Side-chain edits to a minibinder against an Enterococcus leucine-rich repeat protein

The site on this leucine-rich repeat domain-containing protein from Enterococcus posed a mixed chemical problem. Its strands, loops and short helical segments placed backbone hydrogen-bonding groups, hydrophobic side chains and charges close together, and a binder had to cover that surface while compensating for the water it displaced. All structures and binding effects described here were predicted by computation, and none was measured.

Target sequence: MNTELENILTSEIDPLVSTFITRVVEPENQTAIQIKDRNLERCLKEHFGLSENEPITDKHMESLIVLDVSNQEIADLSGMEHAKNIENFRFNNNRVSDLSPLGELPNIKIIGADSNQISSLETLKDCPFT

Starting binder sequence: SLSSDSILLIGFRMEVEGDKLKLLLKVKDEDGNELEMEVIVDKKERTVTVKIIRAKADNPEELAERVLDQIEEFIEKFFKSQ

Folding the sequences together gives this model.
Amino acid sequence: MNTELENILTSEIDPLVSTFITRVVEPENQTAIQIKDRNLERCLKEHFGLSENEPITDKHMESLIVLDVSNQEIADLSGMEHAKNIENFRFNNNRVSDLSPLGELPNIKIIGADSNQISSLETLKDCPFT
Amino acid sequence: SLSSDSILLIGFRMEVEGDKLKLLLKVKDEDGNELEMEVIVDKKERTVTVKIIRAKADNPEELAERVLDQIEEFIEKFFKSQ
Repeated sequence: MNTELENILTSEIDPLVSTFITRVVEPENQTAIQIKDRNLERCLKEHFGLSENEPITDKHMESLIVLDVSNQEIADLSGMEHAKNIENFRFNNNRVSDLSPLGELPNIKIIGADSNQISSLETLKDCPFT
Repeated sequence: SLSSDSILLIGFRMEVEGDKLKLLLKVKDEDGNELEMEVIVDKKERTVTVKIIRAKADNPEELAERVLDQIEEFIEKFFKSQ
């Protein structure tokens, strides 16, 4: 029975003891990131809960750890170079041919790029190793 | 005509875990031959292991060897990545 716990909480939180700690949350420094592919931009804005008028920022991109934008008719990954912490990136069933935006991402563990337009095996050299 | 040296990479999955690189490659050549192959590169053991997962080809081992030849530089880059 939770009666004893309720009594403790009520007596210790008397209306005469109302202390609140208010912290001023300073805005982080943020830089707007241009995402050239409109389908990728839409997917990212949906992921971040942003309206069409709100910019995607470098801090949004840095928050990405796992991202799946499969089946979205994406052709251009420009802007993904800002996803500096991403570990698992899947974009299966898209129209991507250029992986260079991924080449410097330091934490990649998994790339899913099935059914795209990557026309040359040489393109694999642009995949990161870390 | 398109020659047999033209291999299209139609998809891949890459996974890096410790000293191992795992590639799942899906390729198609000019004649419509298809191959899905797994390549495991072990940096510590210095081995490359190939497994054919699925093939729609008259000579899938030959197509796999052509793929390995074309990605040799990528494999060497992984061996050197320390």

The 82-residue binder began with its first strand hydrogen-bonded to the target backbone between K109 and N116, and its helix resting against target L121, L124, K125 and F129. Residues numbered 90 and above belong to the target. Each mutant was compared with its parent, the best design at that point.

Once L to R at position 9 and F to K at position 78 were introduced, the predicted interaction weakened. In the parent, strand residue L9 lay against target I118, L121 and L124, and helix residue F78 met target F129. The mutant could not be placed reliably on the target and was dropped. Putting charges at hydrophobic contacts was the likely cost, although the edits were not separated.

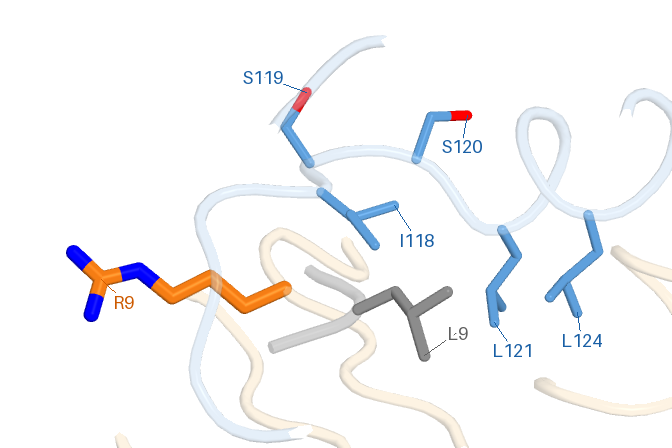
L to R at position 9, overlaid on the parent's pose near target I118, L121 and L124, with the old side chain gray, the new one orange and target residues blue. Each close-up shows one of several predicted models, with close polar atoms joined by dashes; the text follows the consensus of the predictions, so the two can differ.

Applied to the parent, R to Q at position 13 and M to L at position 14 favored predicted binding. In the first strand, R13 had only grazed target I111, whereas Q13 hydrogen-bonded to target R90, N92 and D114. L14 kept the backbone bond to I111 but lacked methionine's packing against I111 and C127. A neutral amide, able to donate and accept hydrogen bonds, plausibly suited this patch of mixed charge, but neither edit was tested alone. Both were carried forward.

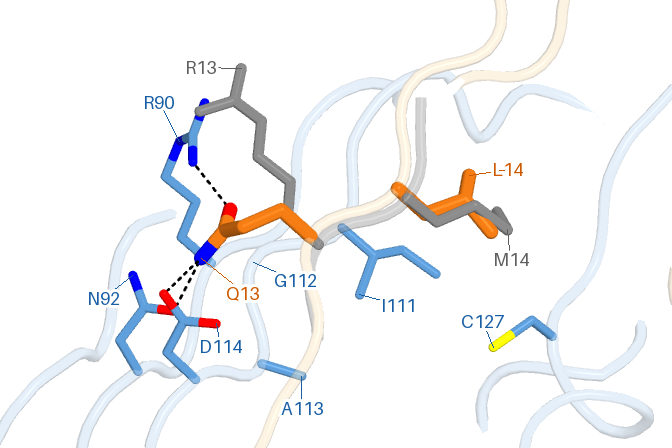
R to Q at position 13 and M to L at position 14, with target R90, N92, I111, D114 and C127.

When E to D at position 15 and K to R at position 77 were introduced, modelled binding held about steady. The shorter acid still touched target I110. On the helix, R77 kept lysine's contacts with the target's K125 backbone and F129, adding hydrogen bonds to the C127 backbone and T130. These bonds brought no evident benefit, and the parent was retained.

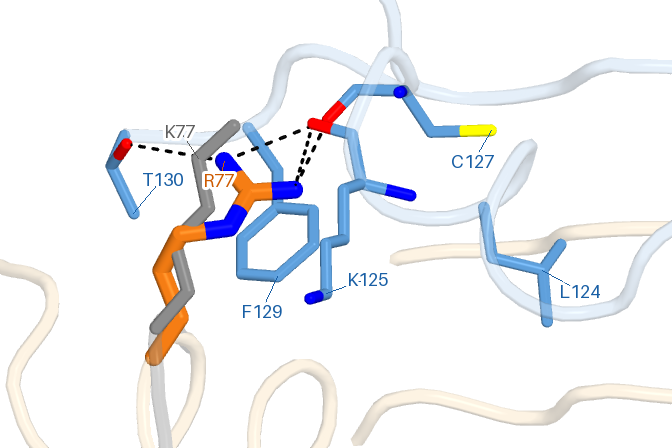
K to R at position 77, with target K125, C127, F129 and T130.

In comparison to the parent, the mutant carrying L to E at position 14 and L to G at position 25 showed a large loss of predicted affinity. L14 had paired with the backbone of target I111, and L25, in the second strand, had lightly touched target L124. No dependable complex emerged. Glutamate may have been costly to bury, and glycine may have loosened the binder's sheet. Neither was kept.

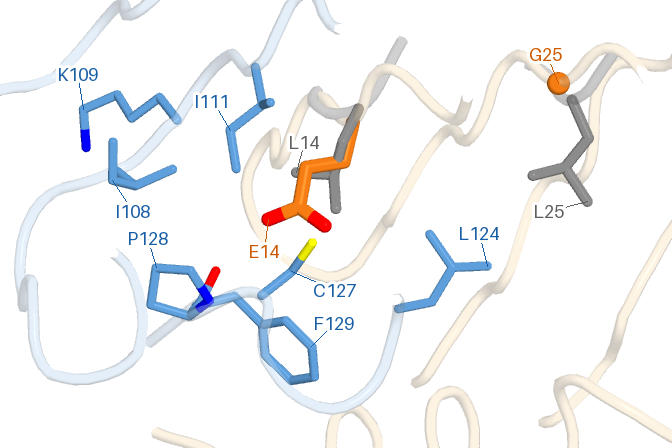
L to E at position 14 and L to G at position 25, overlaid on the parent's pose near target I111, L124 and F129.

For F to M at position 74 with F to L at position 78, the computed verdict was improved binding. These helix positions kept their partners, M74 meeting target L124 and F129, and L78 meeting F129. Binder L14 gained contact with I111 and F129, while K77 lost its bond to the K125 backbone. Nonaromatic side chains perhaps fitted around the F129 ring more easily. This mutant became the parent.

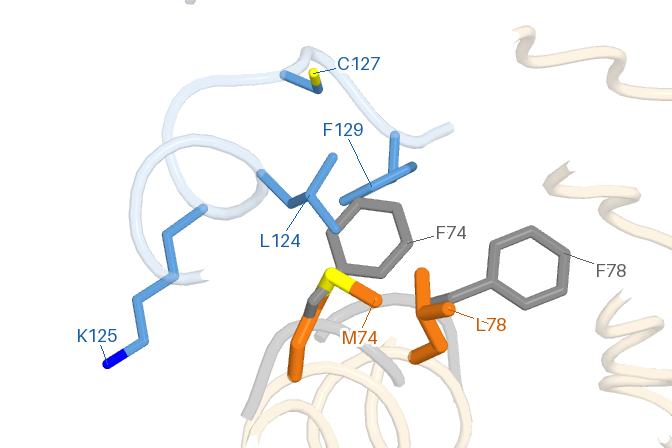
F to M at position 74 and F to L at position 78, with target L124, K125 and F129.

The next mutant combined L to V at position 9, F to L at position 12 and L to F at position 78, and was predicted to bind better. V9 gained a backbone hydrogen bond to target I118 and still touched I118 and L121. F12 had reached among target L99, I111, A113, I118, L124 and C127, whereas the L12 side chain met only A113. F78 scarcely reached F129, and binder Q70 gained a bond to the L121 backbone. Smaller side chains may have let the strand seat more comfortably. All three edits were carried forward, with the credit undivided.

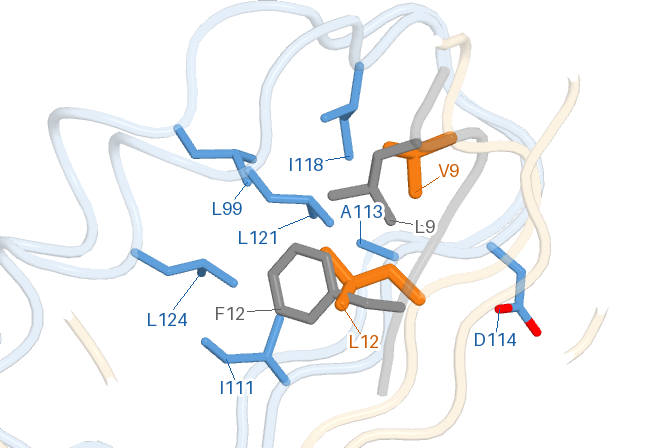
L to V at position 9 and F to L at position 12, with target L99, A113, I118 and L121.

Once L to A at position 8 was introduced, the modelled interaction weakened. L8, early in the first strand, had brushed target Q117 and I118, and A8 met S119 instead. On the helix, Q70 lost its bond to the L121 backbone and E73 lost a salt bridge to target K125, although binder I7 gained contacts with L121. This suggested a shift in how the binder sat, and leucine was retained.

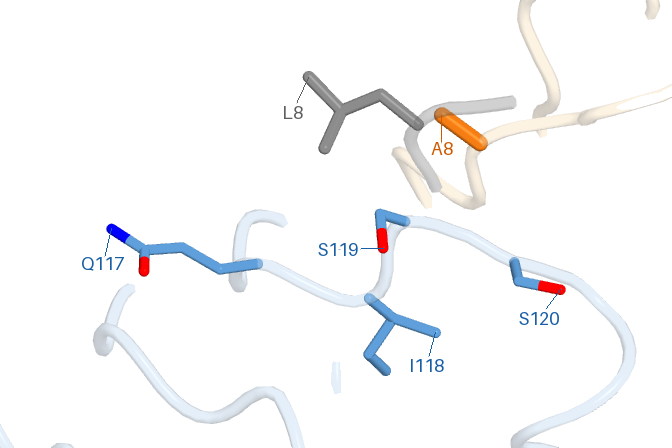
L to A at position 8, with target Q117, I118, S119 and S120.

Applied to the parent, N to D at position 59 was neutral for predicted binding. Neither residue at this loop position made lasting contact with the target, so the added charge presumably lay too far away to matter. The edit was not adopted.

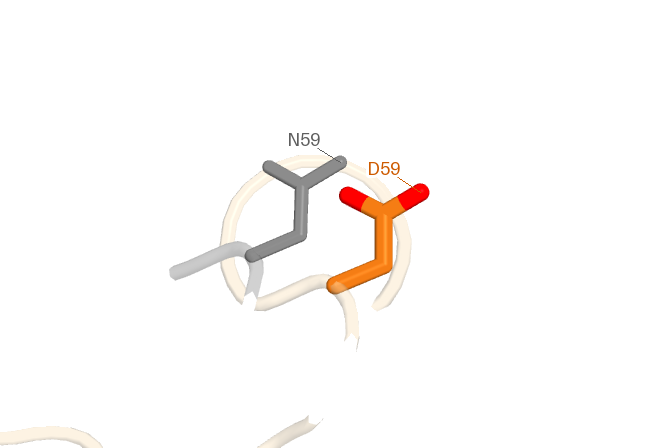
N to D at position 59, with no target residue near enough to be drawn.

When L to F at position 12 was introduced alone, predicted binding declined sharply. The restored ring again reached beyond target A113 to L99, I111, I118, L124 and C127, yet binder Q70 lost its bond to the L121 backbone and its contact with E122. The ring's bulk may have disturbed the seating of the helix, outweighing its wider hydrophobic contact. This reversal isolated the advantage of L12 in this parent, and leucine stayed.

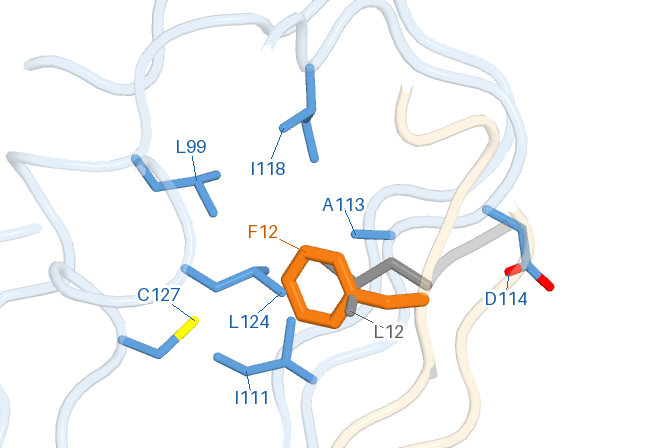
L to F at position 12, with target L99, I111, A113, I118, L124 and C127.

Compared with the parent, the mutant carrying G to M at position 11 and L to R at position 12 showed a large loss of computed affinity. G11 had made only glancing contact with target D114, and L12 had rested on A113. The mutant had no well-defined bound arrangement and was discarded. Arginine probably directed charge and bulk toward a hydrophobic surface, while methionine may have crowded the paired strands.

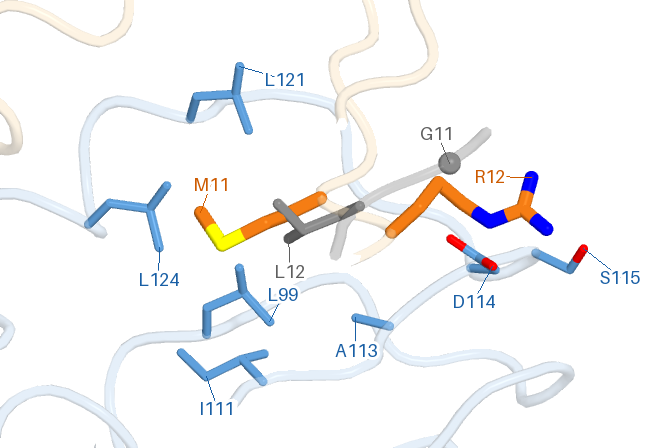
G to M at position 11 and L to R at position 12, overlaid on the parent's pose near target L99, A113 and D114.

For L to I at position 12, Q to L at position 70 and K to Y at position 77, the predicted verdict was much worse binding. In the parent, L12 met target A113, while Q70 and K77 hydrogen-bonded to the target backbone at L121 and K125. The mutant's placement was uncertain. Leucine could not reproduce the side-chain bond of Q70, and branched isoleucine or bulky tyrosine may have fitted poorly, but no single edit could be blamed. The parent stood.

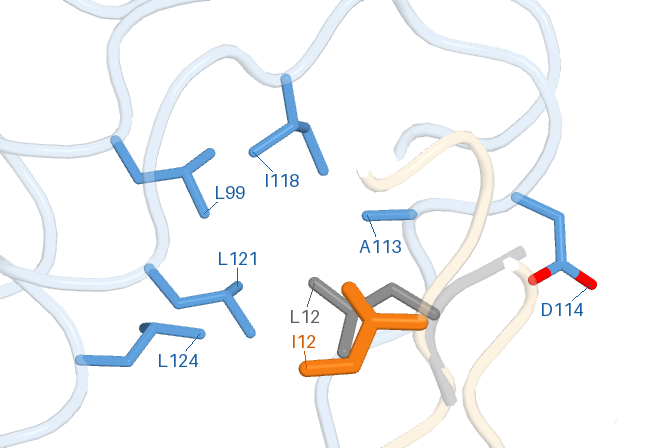
L to I at position 12, with target L99, A113, D114 and I118.

With F to P at position 78, the computed call on binding was far worse. F78 had made only marginal contact with target F129, yet the mutant yielded no reliable complex and was rejected. Proline lacks a backbone amide hydrogen, so distortion of the helix was a likelier cause than the loss of that contact.

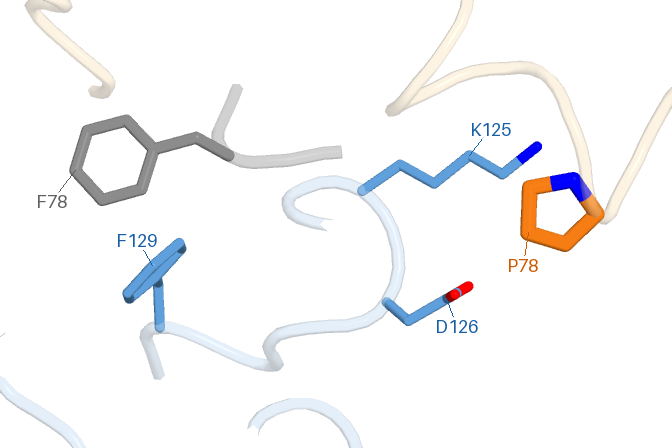
F to P at position 78, overlaid on the parent's pose near target K125, D126 and F129.

Once F to L at position 78 was introduced, the predicted interaction strengthened. Leucine settled against target F129, which phenylalanine had hardly reached. Binder K43 also gained a hydrogen bond to the F129 backbone, and K77 formed a salt bridge with target D126. The smaller side chain apparently let this end of the interface close up. The edit was kept, and it suggested that the earlier triple mutant had gained despite F78.

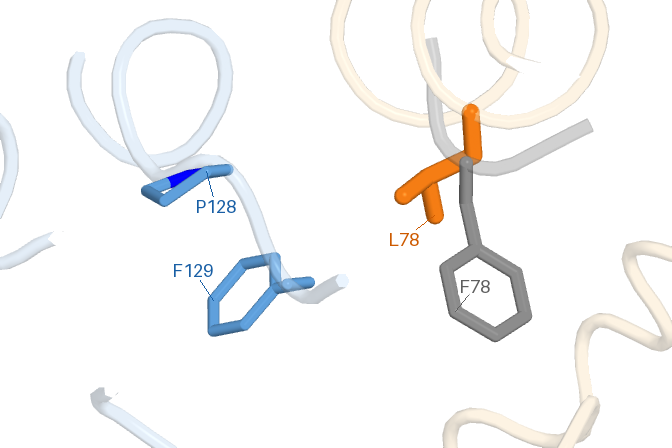
F to L at position 78, with target P128 and F129.

Applied to the parent, L to F at position 25 and L to I at position 78 disfavored modelled binding. The new residues kept their respective target partners, L121 and F129. However, binder L12 moved from A113 to I118, and Q13 lost its hydrogen bond to R90. Added bulk in the sheet or beta-branching in the helix may have displaced the first strand. Both edits were dropped.

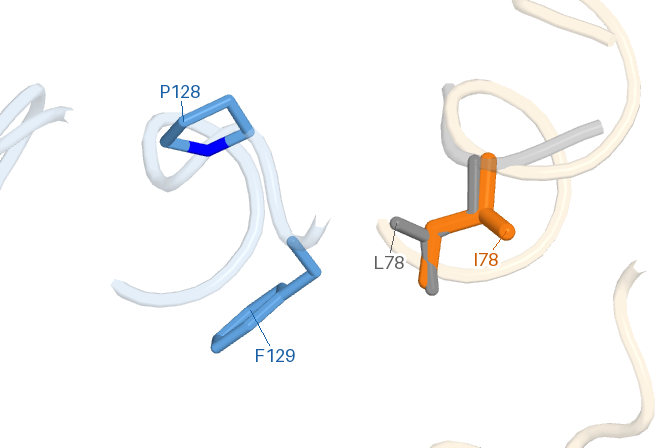
L to I at position 78, with target P128 and F129.

When I to V at position 7 was introduced, predicted binding was essentially unchanged. Either side chain at this loop position only skimmed target I118 and S119. The salt bridge from binder E73 to target K125 disappeared without evident cost, suggesting that it contributed little. The parent was retained.

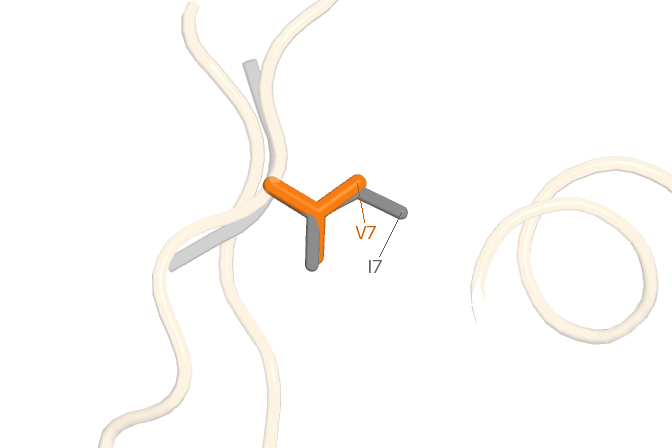
I to V at position 7, with no target residue near enough to be drawn.

Relative to the parent, the mutant carrying L to A at position 2 and L to M at position 21 showed a loss of predicted affinity. Loop position 2 had no persistent target contact in either form, and M21, in the second strand, met target F129 as L21 had. The contacts did not explain the decline, and neither edit was kept.

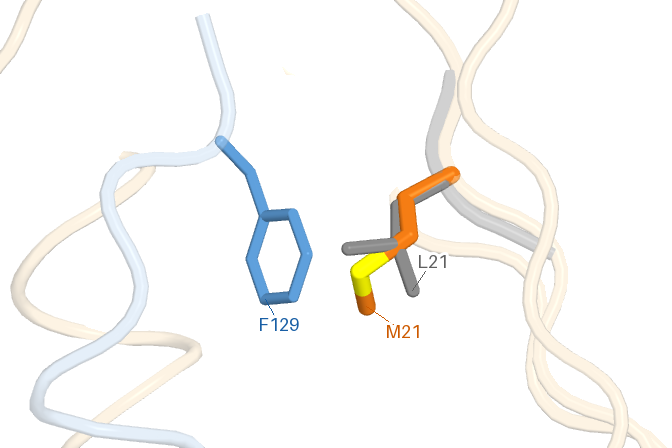
L to M at position 21, with target F129.

For Q to E at position 13 with E to R at position 15, the computed verdict was worsened binding. E13 formed a salt bridge with target R90 in place of glutamine's hydrogen bonds to R90, N92 and D114. R15 still touched target I110 but brought positive charge close to R90, and binder K77 lost its salt bridge to D126. Glutamate's inability to donate a side-chain hydrogen bond, repulsion between the arginines, or both may have been responsible. The edits were not adopted.

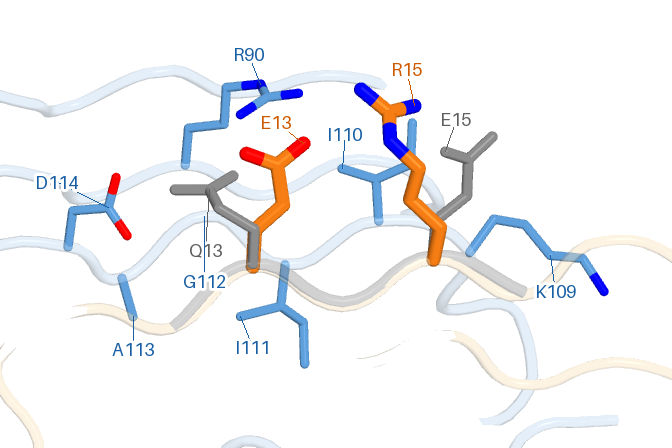
Q to E at position 13 and E to R at position 15, with target R90, I110 and D114.

The best design overall was the parent established by the lone F to L edit at position 78. It differed from the start by V9, L12, Q13, L14, M74 and L78, and was predicted to bind far better, with a confidently modelled interface.

Final binder sequence: SLSSDSILVIGLQLEVEGDKLKLLLKVKDEDGNELEMEVIVDKKERTVTVKIIRAKADNPEELAERVLDQIEEMIEKLFKSQ

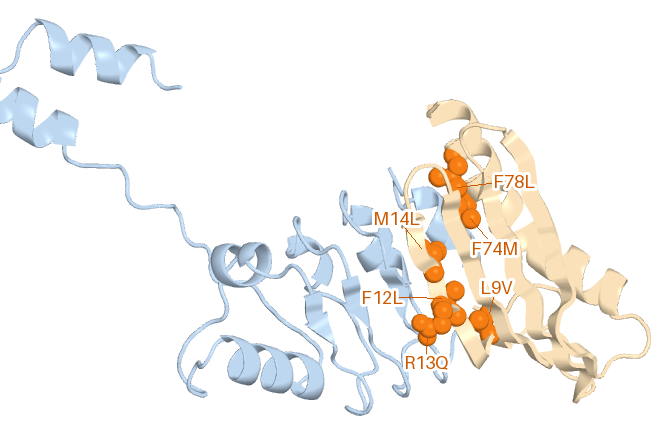
The whole final complex, with the target pale blue, the binder pale orange and side chains that differ from the start as orange spheres.

Taken together, the predictions favored a binder whose first strand paired with the target backbone through positions 9, 10, 12, 14 and 16 and carried moderately sized aliphatic side chains. Leucine was preferred to phenylalanine at position 12 and to alanine at position 8. V9, L14 and a neutral amide at position 13, facing target R90, N92 and D114, were favored within combined edits. Around target L124 and F129, the preferred design used nonaromatic hydrophobic residues, namely L21, M74 and, most clearly, L78, while Q70 and K77 supplied polar contacts nearby.

The predictions argued most directly against an aromatic ring at position 12 and proline at position 78. Combined edits also cautioned against charge at positions 9, 12, 14 and 78, glycine or phenylalanine at position 25, and a positive side chain near target R90. Throughout, they appeared to favor a close fit of strand and helix over simply adding contacts.